Scientist: The target is an RNA-binding S4 domain-containing protein from the Terrabacteria group: MNDESQTIKLDQFLKWAGVVSTGGQAKLLIQTGEIKVNGATETRRGRKLLVGDCVMVQGETYRVELQ

The starting antibody Fv, numbered sequentially along each chain, is: VH: QVQLVQSGAEVKKPGSSVKVSCEASGVTFRNYIYSWVRQAPGQGLEWMGGIATLANIINYAQKFQGRVTITADGLTSTVYMELSRLRSEDTAVYFCARDIYDDDDSGEAFSIWGQGTMVTVSA VL: DIQMTQSPSSLSASVGDRVTITCRASQSIGSELNWYQQKPGKAPSLLIFSASKLASGVPSRFSGSGSGTDFTLTISSLQPEDFATYYCQQDDKLPYTFGQGTKVEIK

The predicted pose of the binder on its target:
Amino acid sequence: MNDESQTIKLDQFLKWAGVVSTGGQAKLLIQTGEIKVNGATETRRGRKLLVGDCVMVQGETYRVELQ
Amino acid sequence: QVQLVQSGAEVKKPGSSVKVSCEASGVTFRNYIYSWVRQAPGQGLEWMGGIATLANIINYAQKFQGRVTITADGLTSTVYMELSRLRSEDTAVYFCARDIYDDDDSGEAFSIWGQGTMVTVSA
Amino acid sequence: DIQMTQSPSSLSASVGDRVTITCRASQSIGSELNWYQQKPGKAPSLLIFSASKLASGVPSRFSGSGSGTDFTLTISSLQPEDFATYYCQQDDKLPYTFGQGTKVEIK
């Protein structure tokens, strides 16, 4: 069984999970340095998130989870 | 070479359901968001919903909420769309589409499309 | 939902003409606007994403511009293969929505 790295882009996660309402809002928060991934500031909207990564937005933490 | 290959045309009676498949070639199936877009004959394009396959996050257009179900099977690299309680106005070509993965600014532009599946609903 | 309105609904043009198609969003979408080309019996194909970025393999005669609510697709010198229907689409806010389409026909 071939297991490739499986990711979702940071801006897609924020929008599709309902953390932000628009892609423009995601872009603004990311590019102004208001988002942390695993404790580190991330400024690329295309940052690839893995299962288990934690995204902090305005003091709230969201974990990328398999369903 | 990435392709989305959809299941064949279907003829259905009103009140029934249809399930269309969309098989993705390639090794990175779970890196993408897949959407379903339909086009009634002679009409424009209408987004129905989609799935972010990694986290299995699903969103539907409100118009189809309660009638459409989108699922994904990572073992077969296939996305499915099922539309229930079919009516004659559901006659359309149904497309699956995949986003751009490797561009920081692409949002969710649909870069790869399936060939389309004609679903005809008639008595 | 964000409504996308294209103008014109159809146009007739000759090879070599400059063609301009507009798209208006019912609220600001920043630069989150895509353009597609569709030929009869075929799936759409991506031309422009993020309002102005050319998709891979798309000829440079295609260009996109605009931000906020008003967007334009321009074909600088229309070619025979460009007779098609063109759609704008916003990907800023779910549900994603398309313009009604613009059919470009040979004069």

Colleague: All structures and binding outcomes here come from computed models of the complex, not from measurements.

Scientist: Heavy-chain I33 in CDR-H1 rests against target Q12 and W16, while Y101 in CDR-H3 hydrogen-bonds to target T7 and lies against K48. Is the I33F, Y101D variant predicted to bind more tightly than the start?

Colleague: No, predicted binding is much weaker. The model finds no reliable placement, so contacts cannot explain it. A phenylalanine ring might crowd target W16, but either swap could be responsible.

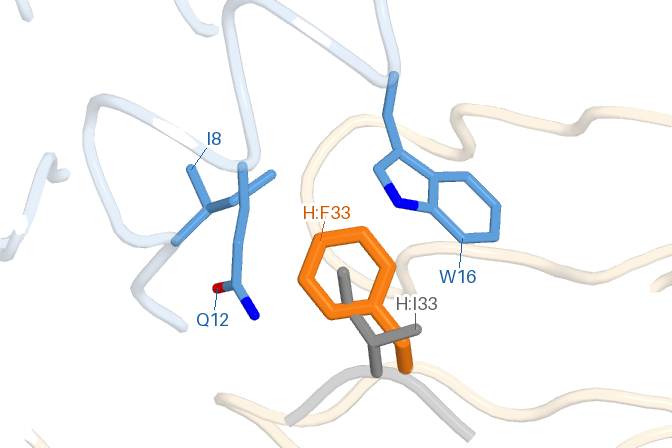
Heavy-chain I33F near target I8, Q12 and W16, with the old side chain gray, the new one orange and target residues blue. The close-ups each come from a single predicted structure, whose polar contacts are dashed; only those that persist from model to model count as bonds in the text.

Scientist: In CDR-H1, heavy-chain T28 has no consistent contact and N31 hydrogen-bonds to the backbone of target T7. With T28N and N31S, would you expect a stronger or weaker binder?

Colleague: Stronger, by prediction, so this becomes the current lead. S31 keeps the T7 bond, N28 hydrogen-bonds to target S5, and heavy-chain R30 adds a backbone bond to target Q6. Small polar groups seem to suit this polar stretch.

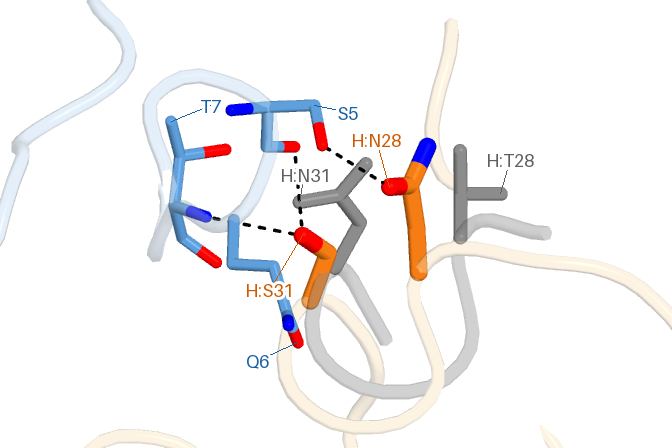
Heavy-chain T28N and N31S beside target S5, Q6 and T7.

Scientist: Is heavy-chain N28S with Y101D predicted to be the better binder? N28 bonds to target S5, and Y101 contacts T7 and K48.

Colleague: No, predicted comparable. Both new residues only graze the target, and CDR-H3 loses backbone bonds to target K9 and a salt bridge to K48, surprisingly without clear cost. That tolerance of Y101D casts suspicion on I33F earlier.

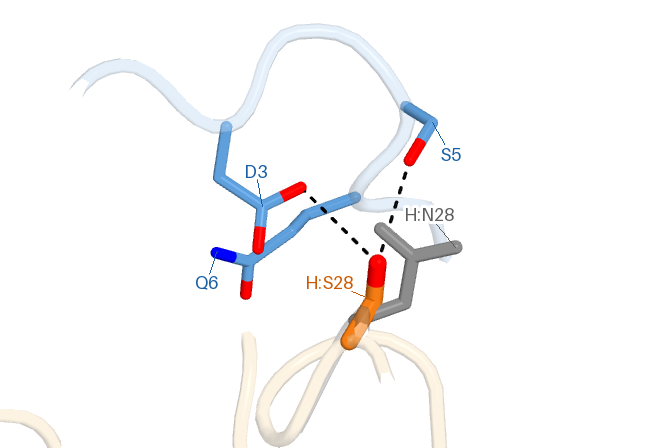
Heavy-chain N28S beside target D3, S5 and Q6.

Scientist: Heavy-chain I33 sits against target Q12 and W16, and S106 in CDR-H3 hydrogen-bonds to target K9. What happens to predicted affinity with I33P and S106N?

Colleague: It falls sharply. P33 keeps its neighbors and N106 bonds to K9 through its backbone, but heavy-chain W47 leaves target W16, and other bonds to target K9 and T7 disappear. Proline's constrained backbone may shift the surrounding loops.

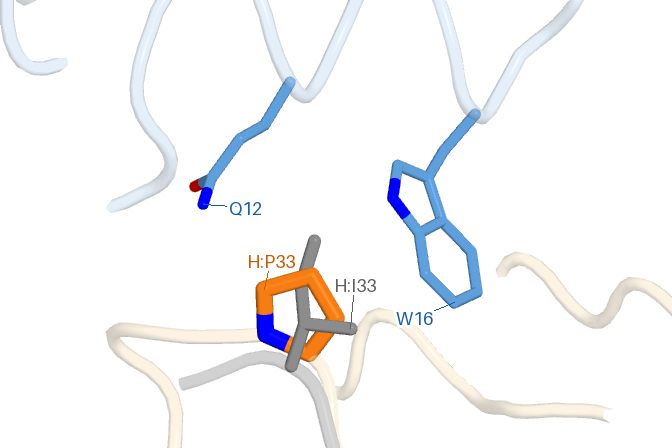
Heavy-chain I33P beside target Q12 and W16.

Scientist: Heavy-chain F29 brushes target Q6 and S31 bonds to T7. Light-chain D92 in CDR-L3 touches target T22 and bonds to the G23 and G24 backbone. Classify the predicted effect on binding of heavy-chain F29L and S31I with light-chain D92G.

Colleague: Greatly decreased, with no dependable pose. Isoleucine and glycine lack side-chain hydrogen bonding, so they plausibly give up anchors on the target's backbone.

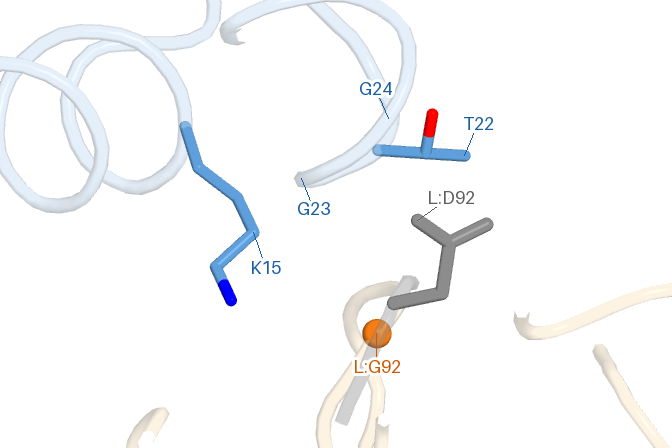
Light-chain D92G near target K15, T22, G23 and G24.

Scientist: Heavy-chain L54 in CDR-H2 nestles among target Q6, T7, I8 and V51, and the backbone of heavy-chain D103 bonds to target K9. Is L54D with D103N predicted to bind more tightly than the current lead?

Colleague: No, predicted binding is far weaker, and the pose is uncertain. I suspect the cost of burying a charge beside greasy I8 and V51, although D103N may contribute.

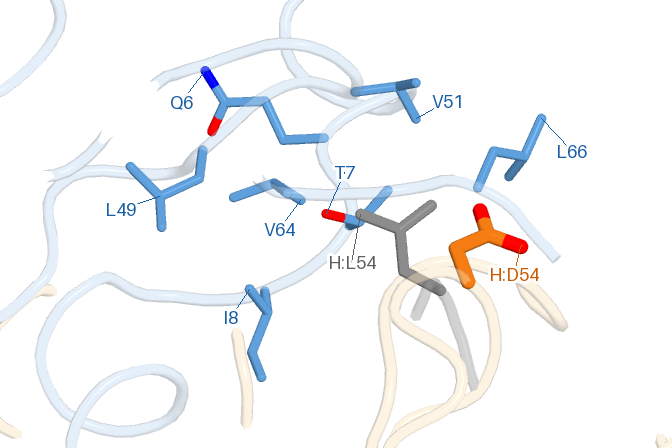
Heavy-chain L54D among target Q6, T7, I8, V51 and V64.

Scientist: In CDR-H2, heavy-chain N56 touches target Q67, and N59 lies against W16 and bonds to its backbone. Light-chain K93 touches target T22. Would you expect heavy-chain N56Y and N59V with light-chain K93Q to bind more strongly or weakly?

Colleague: Much more weakly, as modelled. All keep their neighbors, but valine cannot make the W16 bond, and heavy-chain W47 also loses W16. Looser support around that tryptophan is one possible cause.

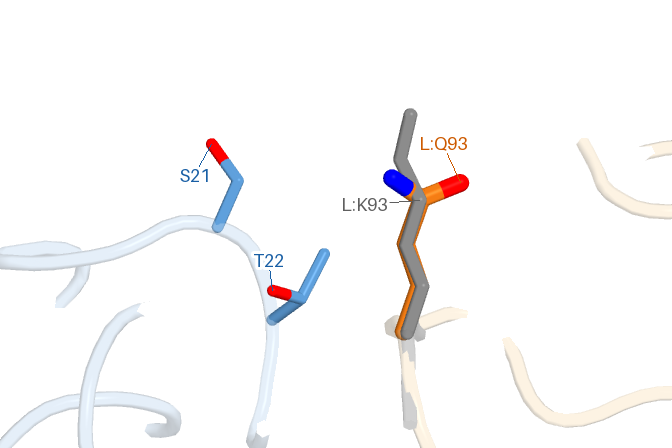
Light-chain K93Q beside target S21 and T22.

Scientist: Heavy-chain L54 fills the patch around target I8 and V51, and light-chain D91 bonds through its backbone to target K15. Is heavy-chain L54R with light-chain D91E predicted to be better?

Colleague: No, predicted far worse. E91 keeps its bond, but R54 contacts only target V51 and L66. Bonds to target T7, K9 and Q12 vanish, and heavy-chain E108 nears the like-charged target D11. Position 54 seems to suit neither charge, though neither swap there comes alone.

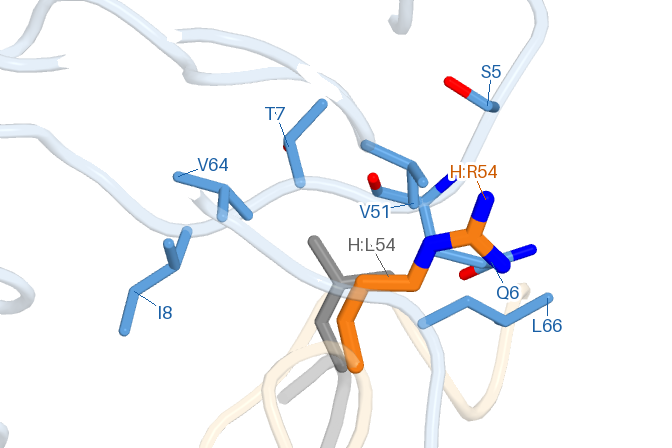
Heavy-chain L54R among target Q6, T7, I8, V51 and L66.

Scientist: Heavy-chain S31 bonds to the target's T7 backbone, and G50 in CDR-H2 just reaches target W16. What happens to predicted affinity with S31T and G50D?

Colleague: It drops steeply, and no trustworthy pose emerges. Aspartate may not fit where glycine sits. Alternatively, position 31 may dislike branching near the backbone, which threonine shares with the isoleucine tried earlier.

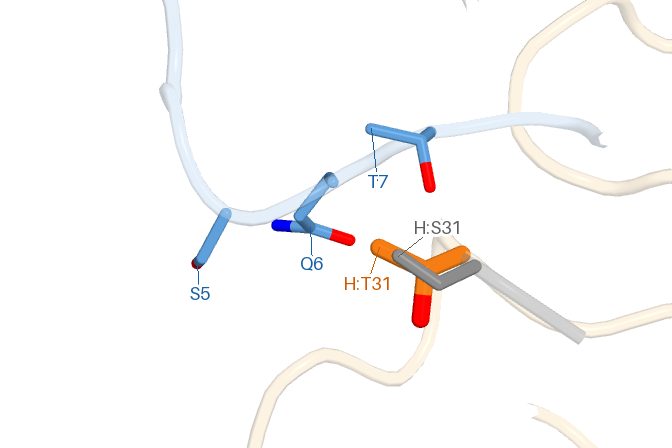
Heavy-chain S31T near target S5, Q6 and T7, with the variant laid onto the earlier design's pose.

Scientist: In CDR-H3, heavy-chain D99 and the G107 backbone bond to target Q12, and S106 bonds to K9. How would you classify predicted binding with D99N, S106T and G107S?

Colleague: Increased, and all three swaps enter the current lead. N99 and S107 only skim Q12, but T106 settles against target K9, D11 and R45, bonding to D11 and, through its backbone, Q12. Threonine's methyl and hydroxyl may supply packing and bonding together, though the gain belongs to the combination.

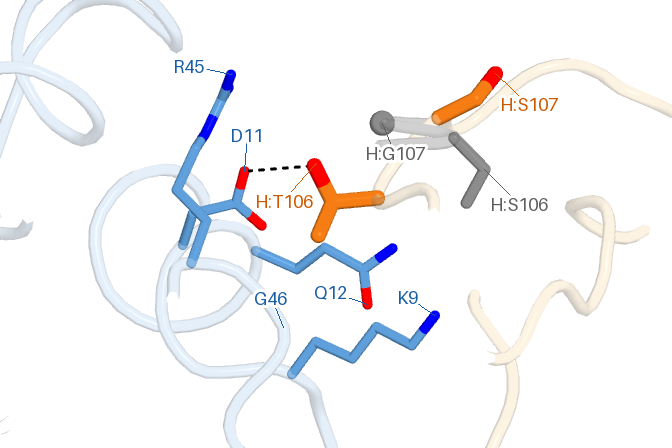
Heavy-chain S106T and G107S near target K9, D11, Q12 and R45.

Scientist: Heavy-chain R30 lies against target Q6 and L66, with a backbone bond to Q6, while S107 skims Q12. Is R30W with S107N predicted to bind more tightly?

Colleague: No, predicted binding is weaker. W30 only rests on Q6, N107 makes no lasting contact, and heavy-chain F29 loses a backbone bond to Q6. The added bulk may unsettle both loops.

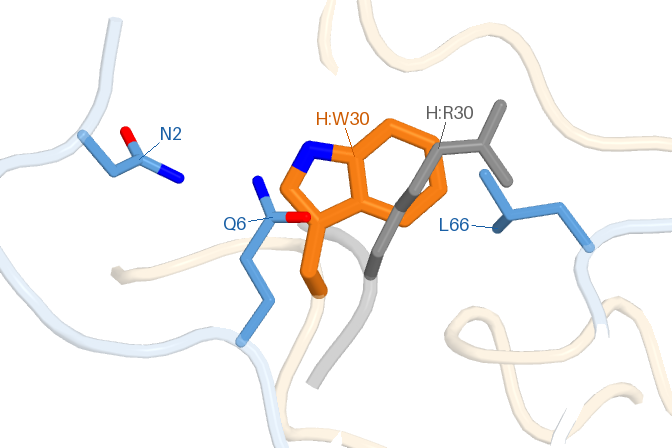
Heavy-chain R30W near target N2, Q6 and L66.

Scientist: Heavy-chain Y101 and S107 now lightly touch target K48 and Q12, respectively. Light-chain D92 bonds to target K15, G23 and G24. Would heavy-chain Y101N and S107Y with light-chain D92Q give a stronger or weaker binder?

Colleague: A much weaker one, the model predicts. N101 and Y107 make only glancing contact, and heavy-chain T106 loses its Q12 bond. Q92 touches target T22 but gives up the K15 bond and its side-chain bond to G23. A short carboxylate probably fits those backbone NH groups better.

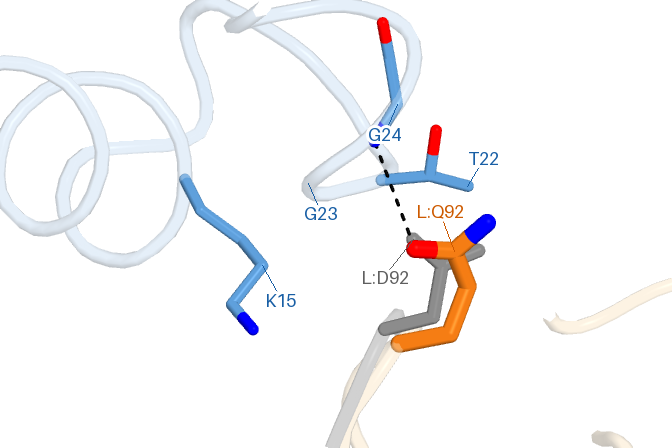
Light-chain D92Q beside target K15, T22, G23 and G24.

Scientist: Heavy-chain T106 bonds to target D11 and Q12, and S107 brushes Q12. Is T106I with S107D predicted to be the better binder?

Colleague: No, predicted worse. D107 still just brushes Q12. I106 touches target D11 and R45 but loses the hydrogen bonds, suggesting that the hydroxyl matters as well as the shape.

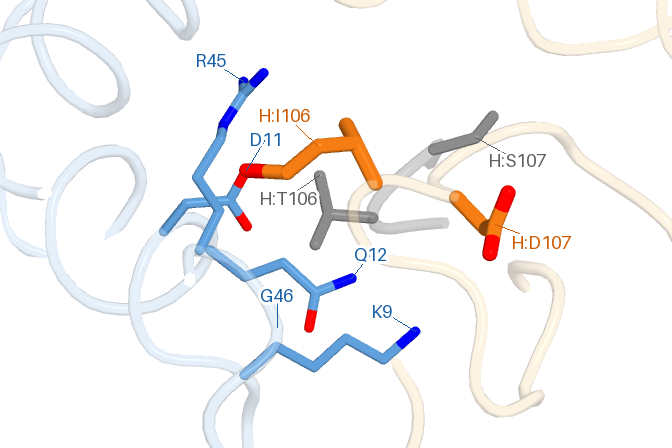
Heavy-chain T106I and S107D near target K9, D11, Q12 and R45.

Scientist: In CDR-H2, heavy-chain A52 touches target W16, and L54 contacts target Q6, T7, I8, V51 and V64. What happens to predicted affinity with A52I and L54I?

Colleague: It holds steady, so the current lead stays. I52 adds contact with I8, and I54 keeps the patch apart from Q6. This nonpolar surface apparently accepts other aliphatic shapes without rewarding them.

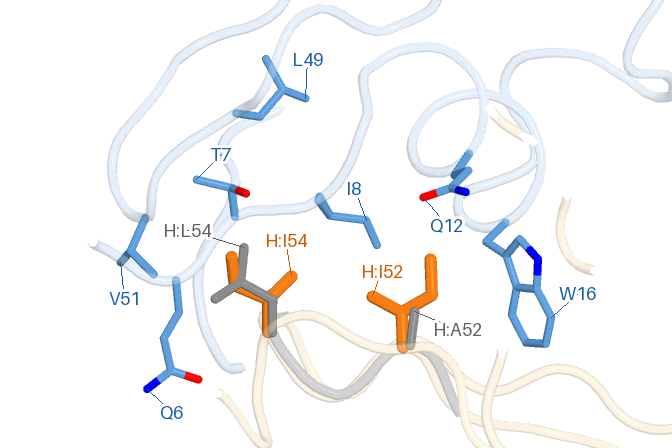
Heavy-chain A52I and L54I near target T7, I8, W16 and V51.

Scientist: Heavy-chain F29 and R30 both bond through their backbones to target Q6, and R30 also lies against Q6 and L66. Classify predicted binding with F29E and R30Q.

Colleague: Decreased. E29 still has a backbone bond to Q6, but Q30 hardly reaches target Q6 or T7. Arginine's contacts may be missed, or phenylalanine may help hold the loop's shape.

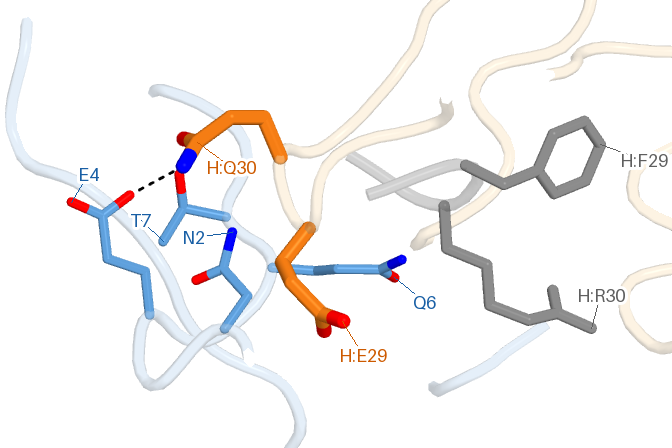
Heavy-chain F29E and R30Q near target Q6 and T7, with the old binder laid onto the new pose.

Scientist: In CDR-H2, heavy-chain A55 grazes target V64, E65 and Q67, and N56 touches Q67. Is A55V with N56D predicted to bind more tightly?

Colleague: Yes, predicted binding is tighter, and both swaps join the current lead. V55 presses against V64 and E65 and forms a backbone-to-backbone bond with Q67, while D56 meets target L66. A closer fit along the target's C-terminal stretch likely outweighs the packing lost at heavy-chain R30.

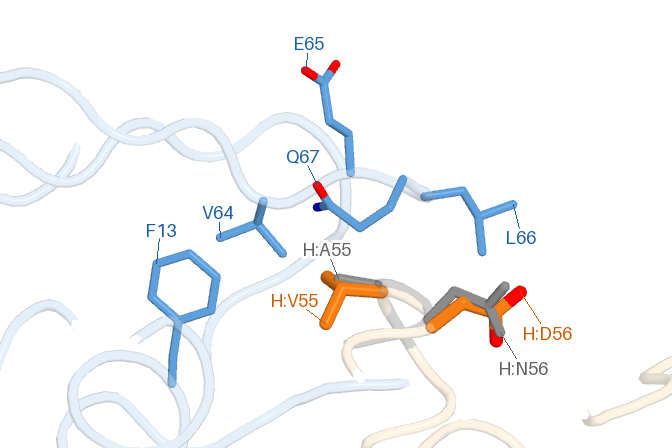
Heavy-chain A55V and N56D beside target V64, E65, L66 and Q67.

Scientist: Heavy-chain L54 occupies the patch at target I8 and V51, and light-chain L94 in CDR-L3 rests on target W16. With heavy-chain L54I and light-chain L94I, would you expect stronger or weaker binding?

Colleague: Neither; it is predicted comparable, so neither swap is kept. I54 adds target V64 and I94 adds K15, while heavy-chain I57 leaves W16. These similar side chains seem just to redistribute the packing.

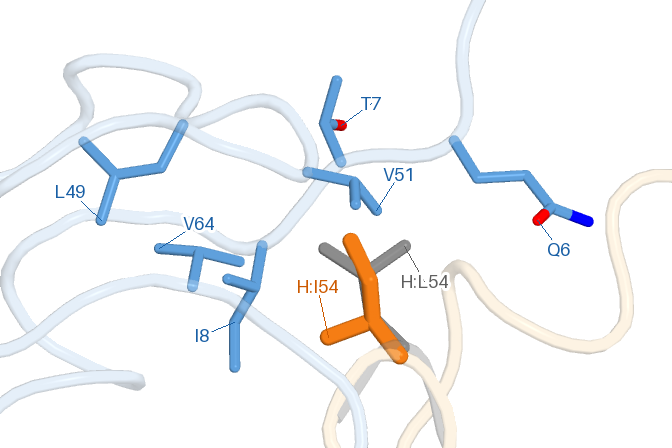
Heavy-chain L54I among target Q6, T7, I8, V51 and V64.

Scientist: Which design comes out best overall?

Colleague: The one with heavy-chain T28N, N31S, A55V, N56D, D99N, S106T and G107S and the original light chain. It is predicted to bind far better than the start, with a confidently modelled interface: VH: QVQLVQSGAEVKKPGSSVKVSCEASGVNFRSYIYSWVRQAPGQGLEWMGGIATLVDIINYAQKFQGRVTITADGLTSTVYMELSRLRSEDTAVYFCARNIYDDDDTSEAFSIWGQGTMVTVSA VL: DIQMTQSPSSLSASVGDRVTITCRASQSIGSELNWYQQKPGKAPSLLIFSASKLASGVPSRFSGSGSGTDFTLTISSLQPEDFATYYCQQDDKLPYTFGQGTKVEIK

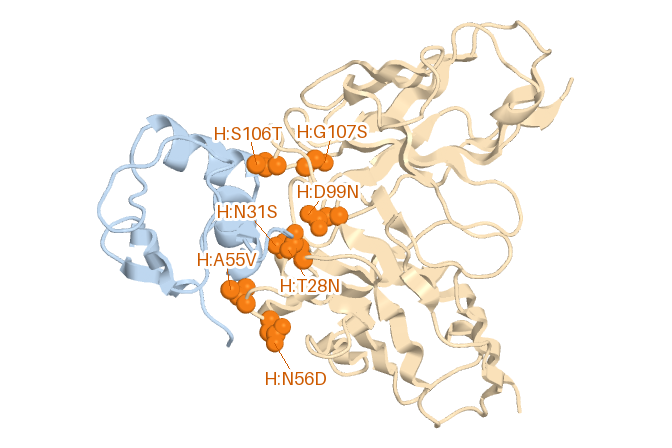
The whole final complex, with the target pale blue, the binder pale orange and side chains that differ from the start as orange spheres.

Scientist: What does this target want from a binder?

Colleague: The predictions favor enclosing target W16 with heavy-chain I33, W47, A52 and I57 and light-chain L94 and Y96, while heavy-chain N59 bonds to its backbone. They favor leucine or isoleucine at heavy-chain 54 against target I8 and V51, with valine at 55 against V64.

Among polar contacts, they favor a small hydrogen-bonding residue at heavy-chain 31 for target T7, threonine at heavy-chain 106 for target D11 and Q12, and aspartate at light-chain 92 for the target's G23 and G24 backbone. Heavy-chain D103 and E108 and light-chain E32 pair with target K48, K15 and R45, respectively.

The predictions disfavor charge at heavy-chain 50 or 54, phenylalanine or proline at 33, branching at 31, anything larger than serine at 107, and replacing heavy-chain R30 or light-chain D92. Since every swap comes in combination, each preference remains an inference.